# Recognizing an acidic face of a PRC-barrel domain

A surface crowded with carboxylates poses a problem of solvation: each acid that a binder covers gives up water and needs compensating interactions. The site on this PRC-barrel domain-containing protein from Halobacteria was such a surface, with aspartates and a glutamate interspersed with a few basic and nonpolar side chains.

Target sequence: MATTITDDETGKPVVDSDGNQVGVVSSVEHGTAYIDPDPGITEKLMAKLGWGDSDEEDYPLQEARVQAVTDDEIRLRDL

Starting antibody Fv: VH: QVQLVQSGAEVKKPGSSVKVSCKASGGTFSSPFNHWVRQAPGQGLEWIGRINLLNGNTNYNQKFKGRATITADKSTSTAYMELSSLRSEDTAVYYCARYVVTGGQSSYYWGQGTLVTVSS VL: QIQLTQSPSSLSASVGDRVTITCSASSSVYEVYWYQQKPGKAPKAWIYYTSKLVSGVPSRFSGSGSGTDYTLTISSLQPEDFATYYCQQTETSPSTFGGGTKVEIK

Here is the predicted structure of the unmutated complex.
């Protein structure tokens, strides 16, 4: 399963399978999107995404998590 | 509230160019993309392309690549679409649109449309 | 690019009828959007993520489908439902729309 990520994705909302925003693409490095989590995101959801346990500003998005990269958003698979 | 206001209708001759503007006001948008879509009289909707307002990157429908140029001015919150080498089949209403995610609901806001008529 | 084929291209029905509009994609997508457009007006967002109603859309409207086959249904047609309905996919560039289904009231 492969999803192509380019710097065209910068600024896209990252949404869960229900359409709720969990973060925004802050940068793209070597085909990997880095995500700035929504301020209201729960620690449980952060952990499910692999974004917990650090003081980092943004986190890499695992390709396996991505359902689709649309014209306007990155949509995640069910967590 | 969130509004997209487009420039007024234009009448153009074949071979000329037209530049349509789209000014955003009254809120924030969840996506950085400004989209352009057109609709010829009595026809369906056709996506022209988009611009990423954060970095200026564009993406075009191949049909329009080489004739369409999408730009933006961040200081005025205005996007532009210029179509060159106009033909009669370019007669259409041109719409801009922006995506909003609010309250777990996703939808596009559309400008009012700009009629461009290409005739001799 | 993904082509969306809507059926029927037009229909005429009576107030109170159940109306079903289909949208067939040339290859699989996860979701489609639906728009209502009245003459001389911009399209209005109507249904997003296949089945979710935009705020203010009457509950007589519903959407369903997956893969290549999607539908919009009006359970009891009302005079104000006279419009053209379009489906859209945004998952493969270029974004594409169905050809539209014009709904006329008898």
């Amino acid at each position: 399963m492969a999803t192509t990520i380019t710097d065209d994705e910068t600024g896209k909302p990252v949404v869960d399978s229900d359409g709720n925003q969990v973060g925004v693409v802050s940068s793209v490095e070597h085909g990997t999107a880095y995500i700035d989590p929504d301020p209201g995101i729960t620690e449980k959801l952060m952990a499910k995404l692999g974004w917990g346990d650090s003081d980092e500003e943004d986190y890499p998005l695992q390709e396996a998590r991505v359902q689709a990269v649309t014209d306007d958003e990155i949509r995640l698979r069910d967590l | 509230q969130v509004q997209l206001v487009q420039s007024g209708a234009e009448v153009k001759k074949p071979g000329s160019s037209v530049k349509v503007s789209c000014k955003a006001s009254g809120g924030t948008f969840s996506s950085p993309f400004n989209h352009w879509v057109r609709q010829a009289p009595g026809q369906g909707l056709e996506w022209i392309g988009r611009i990423n307002l954060l970095n200026g990157n564009t993406n075009y429908n191949q049909k329009f690549k080489g004739r369409a140029t999408i730009t933006a001015d961040k200081s005025t919150s205005t996007a532009y679409m210029e179509l060159s080498s106009l033909r009669s089949e370019d007669t259409a209403v041109y719409y801009c649109a922006r995506y909003v995610v609010t309250g777990g609901q996703s939808s596009y806001y559309w400008g009012q449309g700009t009629l461009v008529t290409v005739s001799s | 690019q993904i082509q969306l084929t809507q059926s029927p291209s037009s229909l005429s029905a009576s107030v109170g009828d159940r109306v079903t509009i289909t949208c067939s994609a040339s290859s699989s997508v996860y979701e489609v959007y639906w728009y209502q457009q009245k003459p001389g007006k911009a399209p209005k967002a109507w249904i997003y993520y296949t089945s979710k109603l935009v705020s203010g859309v009457p509950s007589r409207f519903s959407g369903s489908g997956s893969g290549t086959d999607y539908t919009l249904t009006i359970s009891s047609l009302q005079p104000e439902d006279f419009a053209t309905y379009y489906c859209q996919q945004t998952e493969t560039s270029p974004s594409t729309f169905g050809g539209g289904t014009k709904v006329e009231i008898k």

Structures and outcomes were computed, not measured, with each effect inferred from a predicted interface. Numbering is sequential along each chain; binder residues carry VH or VL, and unprefixed residues belong to the target. Each mutant was compared with the parent sequence, meaning the best design up to that point.

Initially, VH CDR2 lay against D7, D8 and T10, while loops from both chains surrounded D71, D72 and E73.

## 1. VH Y99R and VH Y108N

With these mutations, recognition of the target was predicted to deteriorate. Both CDR3 tyrosines had rested against D72, with VH Y99 hydrogen-bonding to E73 and VH Y108 to D72. The arginine formed a salt bridge with D72 but left E73, and the asparagine found no lasting partner. Ion pairing apparently did not repay the lost packing and hydrogen bonds.

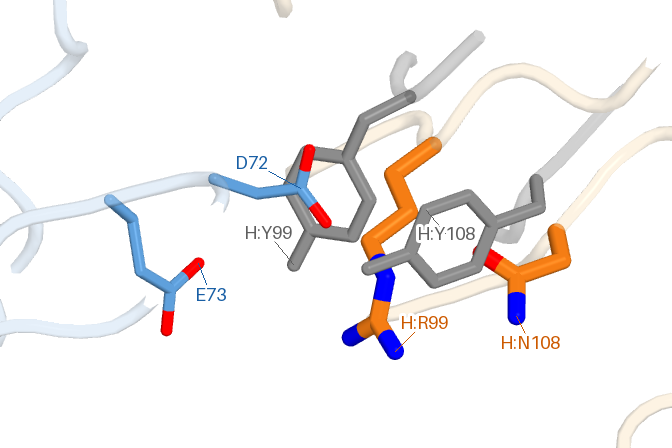
VH Y99R and VH Y108N beside D72 and E73, with old side chains gray, new ones orange and target residues blue. Only one of the repeated predictions is pictured each time, with dashes for its possible hydrogen bonds; only those that persist from model to model count as bonds in the text.

## 2. VH N34I and VL E91L

Carrying this pair, the modelled complex appeared more stable than that of the parent sequence. In CDR3, VL E91L exchanged a salt bridge with R75 for nonpolar contact with M1. VH position 34, in CDR1, made no persistent target contact in either form, so any contribution was probably indirect. Elsewhere, VH F29 met Q21 and VL S93 hydrogen-bonded to D71. Both mutations were carried forward.

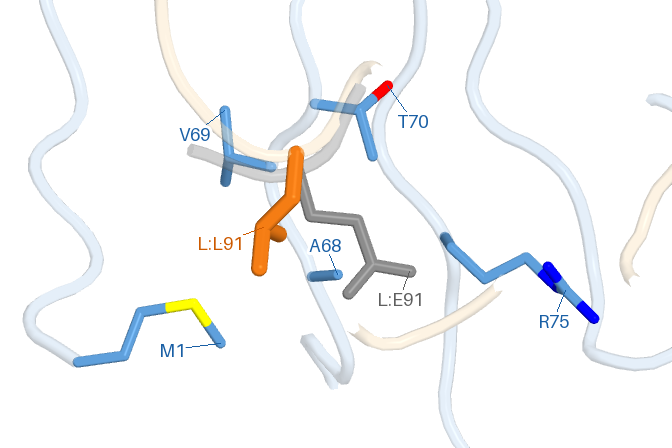
VL E91L with M1, A68, V69, T70 and R75.

## 3. VL T90K and VL S95Y

The predicted grip of this CDR3 mutant loosened. The lysine preserved a main-chain hydrogen bond with D71 and added a salt bridge to D72, while the tyrosine pressed against D71, which serine had only grazed. However, VL S93 lost its bond to D71. The larger side chains may have crowded this acidic loop, and neither was kept.

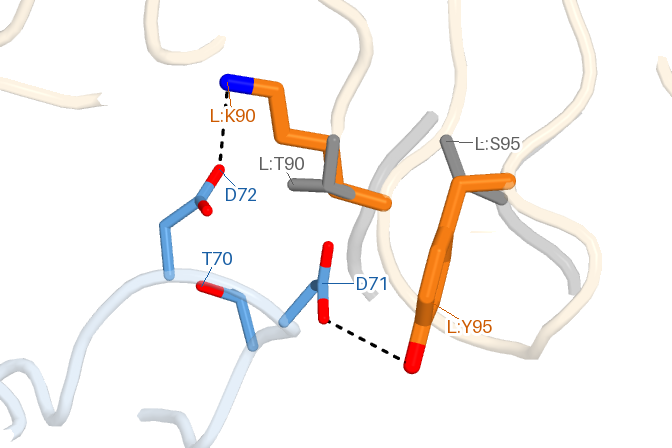
VL T90K and VL S95Y with T70, D71 and D72.

## 4. VH L54V, VH N57I and VL K52R

Once these CDR2 mutations were made, predicted recognition improved. VL R52 retained the lysine's bond to the D18 backbone and added packing and a salt bridge there, as suits a broad guanidinium group. VH I57 traded a hydrogen bond to D8 for packing against D7 and D8, while VH V54, like the leucine, only skimmed T10 and G11. All three were retained, their separate contributions unresolved.

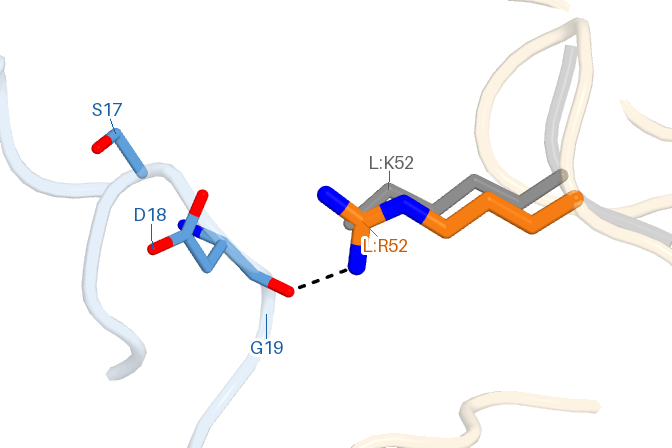
VL K52R with S17, D18 and G19.

## 5. VH R50K, VH N52T and VH Y99H

With these mutations, the modelled complex appeared far less stable. VH K50 still paired with D71 but not D8, and VH H99 preserved the tyrosine's contacts. VH T52 lost the asparagine's hydrogen bonds to the backbone of D8 and T10, and neighbouring residues let go of D7. Disruption of VH CDR2 plausibly outweighed new contacts from VH CDR3, and the parent sequence stood.

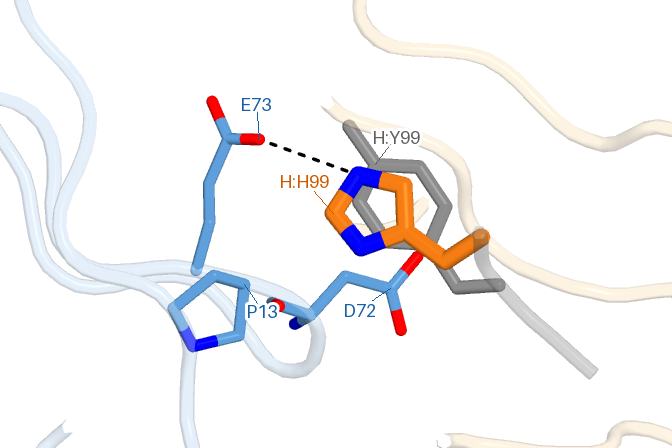
VH Y99H with P13, D72 and E73.

## 6. VH S31R and VH N52H

This mutant's computed grip loosened greatly. In CDR1, VH R31 turned a marginal position into one that met P13, bonded to the G19 backbone and paired with E73. VH H52, however, bonded to the backbone of G11 in place of D8 and T10. The result again suggested that the asparagine's amide fitted that stretch of main chain particularly well. Both mutations were discarded.

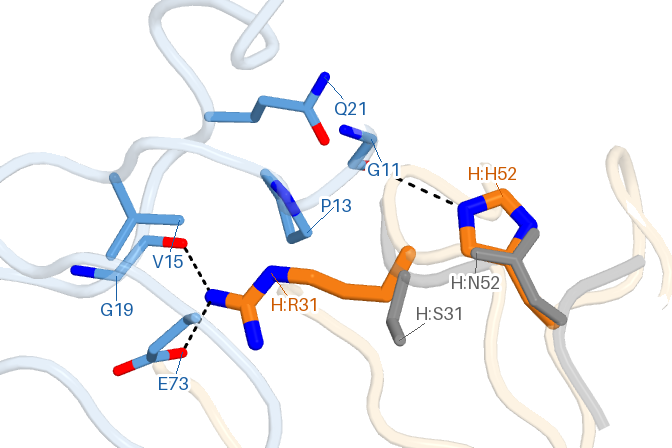
VH S31R and VH N52H near G11, P13, G19 and E73, with the old binder laid onto the new pose.

## 7. VL Y49D, VL R52E and VL T90W

Recognition was predicted to deteriorate sharply with these mutations, and none was kept. In the parent sequence, VL Y49 had hydrogen-bonded to E73 from CDR2, VL R52 had paired with D18, and VL T90 had bonded to the D71 backbone. The mutant could not be placed reliably, so repulsion between acids and crowding by tryptophan remained conjectures.

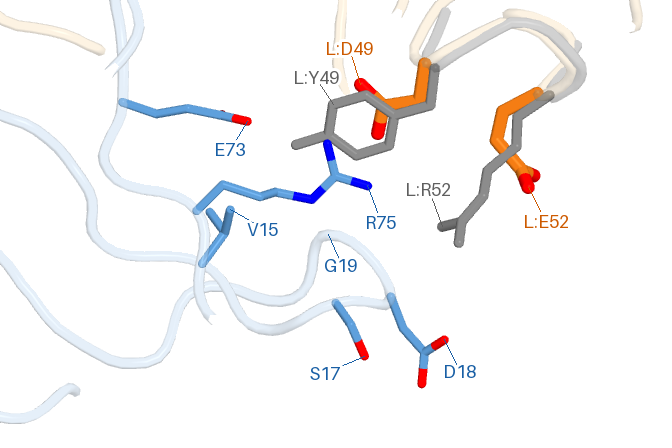
VL Y49D and VL R52E near D18, G19, E73 and R75, with the mutant laid onto the earlier pose.

## 8. VH R50Y, VH N52D and VH G104N

Bearing this set, the computed complex appeared far less stable, with no dependable binding geometry. The mutations removed the cation that had paired with D8 and D71, replaced the hydrogen-bond donor of VH N52 with a carboxylate, and enlarged a CDR3 glycine near D18, G19 and N20. An acid facing D8 was a plausible liability. The parent sequence was unchanged.

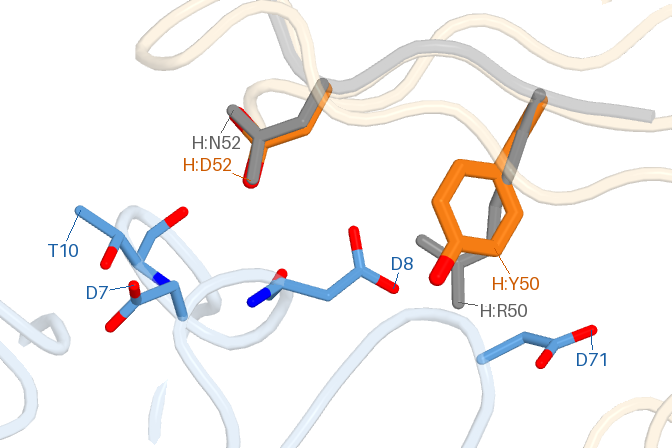
VH N52D and VH R50Y near D7, D8, T10 and D71, with the mutant laid onto the earlier pose.

## 9. VH F33D, VH Y99R and VL E31Y

The modelled grip of this mutant loosened. In CDR1, VH F33 had spanned D8, K12, D71 and D72, whereas aspartate scarcely reached D71. VH R99 formed salt bridges with D72 and E73, and VL Y31 hydrogen-bonded to both but replaced an ion pair with R75 by packing. VH H35 lost its bond to D72, and VL R52 its salt bridge with D18. The new polar contacts apparently failed to cover these losses, and the set was dropped.

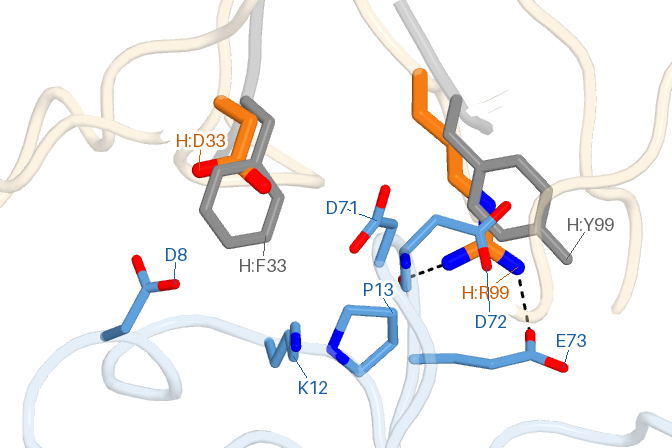
VH Y99R and VH F33D with D8, K12, D71, D72 and E73.

## 10. VH R50N, VL S28W and VL S95L

With these mutations, predicted recognition deteriorated severely, and none was retained. Asparagine removed the charge facing D8 and D71, while bulky residues replaced serines that had lightly brushed M1 (VL S28, in CDR1) and D71 (VL S95). No trustworthy arrangement emerged, so contacts could not identify the cause.

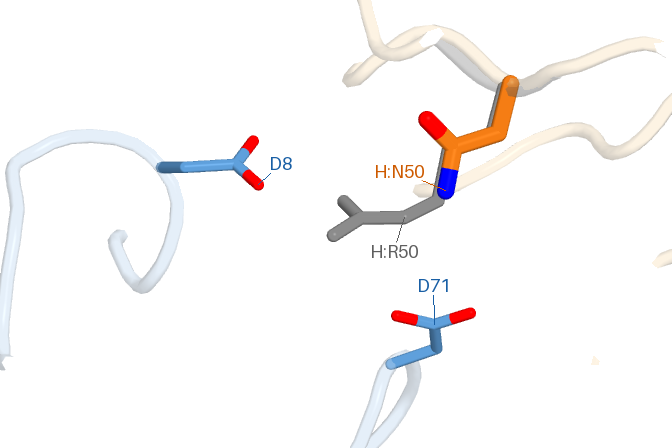
VH R50N near D8 and D71, with the mutant laid onto the earlier pose.

## 11. VH F33L and VL Y33E

Carrying these CDR1 mutations, the modelled complex appeared much less stable, and its geometry was uncertain. Leucine replaced a widely packed aromatic ring, and glutamate replaced a tyrosine at the edge of E73. Repulsion from E73 was a reasonable but unproven explanation. The pair was set aside.

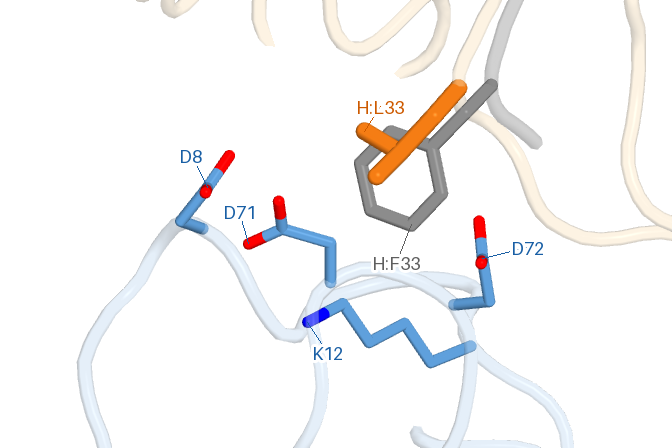
VH F33L with D8, K12, D71 and D72.

## 12. VH F33I, VH V101I and VL E31D

The predicted grip of this mutant tightened. The shorter VL D31 kept the salt bridge with R75 while escaping the glutamate's close approach to E73, which probably eased repulsion. VH I33 retained only the K12 contact, and VH I101, in CDR3, touched P13 but no longer V15. Broad aromatic packing at VH position 33 thus seemed dispensable. All three mutations entered the parent sequence.

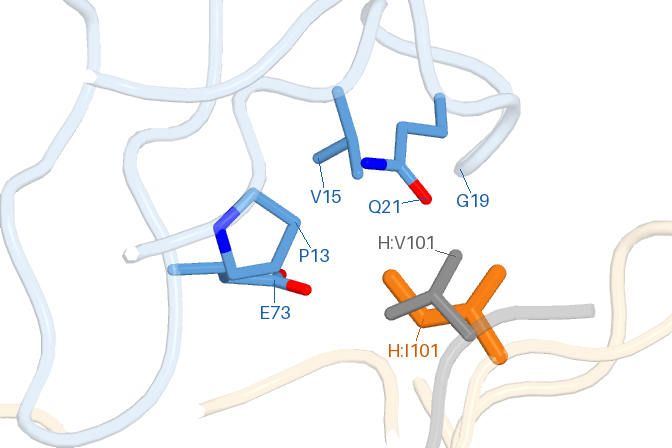
VH V101I with P13, V15, G19, Q21 and E73.

## 13. VH R50G and VL Y49A

Recognition was predicted to continue essentially unaltered after these truncations. VH G50 gave up the salt bridges to D8 and D71, and VL A49 lost contact with G19, E73 and R75. Relief of the arginine's repulsion with K12 and new contacts from VH S30 and VH S31 may have compensated, though contacts did not fully explain the tolerance. The pair was not adopted, but it cautioned against blaming earlier setbacks on the loss of either side chain alone.

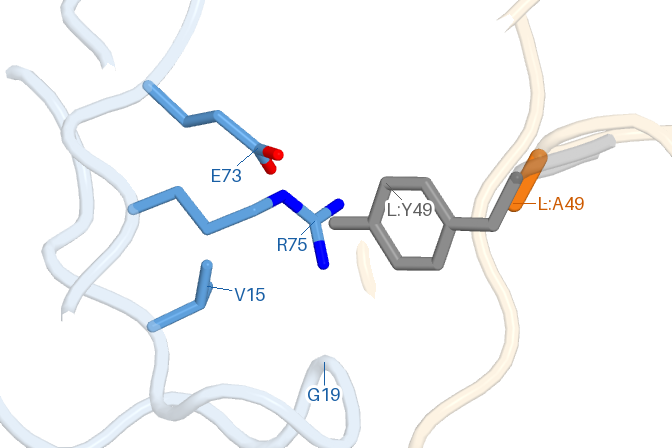
VL Y49A with V15, G19, E73 and R75.

## 14. VL Y30R and VL Y33V

With this CDR1 pair, the computed complex appeared about as stable as before. VL R30 kept the tyrosine's packing and backbone bond at Q67 but left A68, and VL V33 gave up only a glancing contact with E73. Neither ring seemed essential, which pointed toward the added acid in mutant 11. The parent sequence stood.

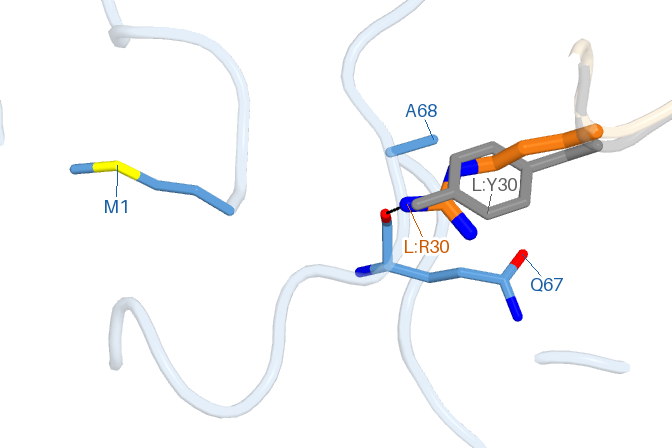
VL Y30R with M1, Q67 and A68.

## 15. VH N55T, VL Y30V and VL T90S

This mutant's predicted grip neither tightened nor loosened appreciably. VH T55 exchanged a bond to the D7 backbone for packing against T10, and VL V30 lost Q67 and only grazed A68 and R75. VL S90 preserved the main-chain bond to D71, which required no particular side chain. None was carried forward.

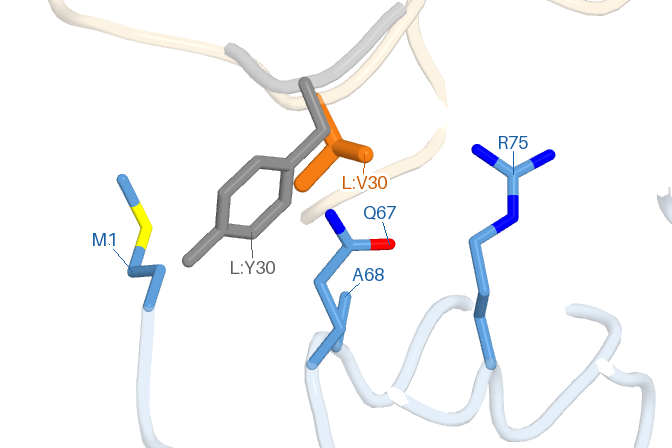
VL Y30V with M1, Q67, A68 and R75.

## The resulting design and the preferences of the site

Mutant 12 was the best design overall. It combined F33I, N34I, L54V, N57I and V101I in VH with E31D, K52R and E91L in VL, and was predicted to bind far better than the start, with moderate confidence in its interface.

Final sequence: VH: QVQLVQSGAEVKKPGSSVKVSCKASGGTFSSPIIHWVRQAPGQGLEWIGRINLVNGITNYNQKFKGRATITADKSTSTAYMELSSLRSEDTAVYYCARYVITGGQSSYYWGQGTLVTVSS VL: QIQLTQSPSSLSASVGDRVTITCSASSSVYDVYWYQQKPGKAPKAWIYYTSRLVSGVPSRFSGSGSGTDYTLTISSLQPEDFATYYCQQTLTSPSTFGGGTKVEIK

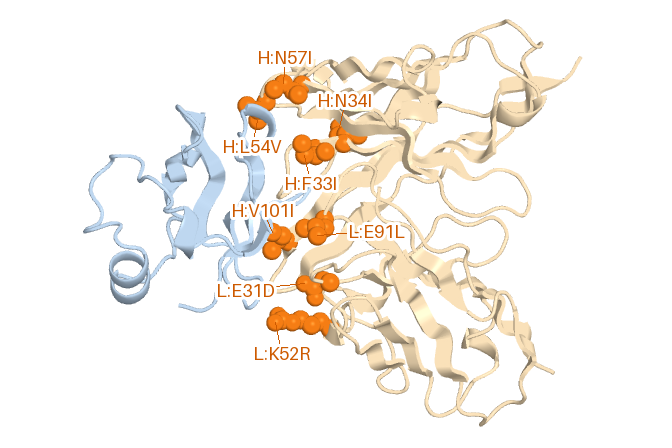
The final complex, with the target pale blue, the binder pale orange and side chains that differ from the start as orange spheres.

The predictions favored well-placed hydrogen-bond donors: VH N52 against the backbone of D8 and T10, VH H35 and VH Y108 at D72, and VH Y99 at E73. Every mutant that replaced VH N52 fared far worse, although each carried other mutations too. Beside D71, small hydroxyl-bearing residues were preferred at VL positions 90 and 95.

Around this core, the favored combinations put isoleucine at VH positions 33, 57 and 101, arginine at VL 52 facing D18, and a short acid at VL 31 facing R75. VH R50, VL Y30 and VL Y49 appeared replaceable despite their contacts. The predictions disfavored additional carboxylates near the target's acids and bulk beside D71, and new salt bridges to D72 or E73 did not rescue mutants that disturbed the existing hydrogen bonds.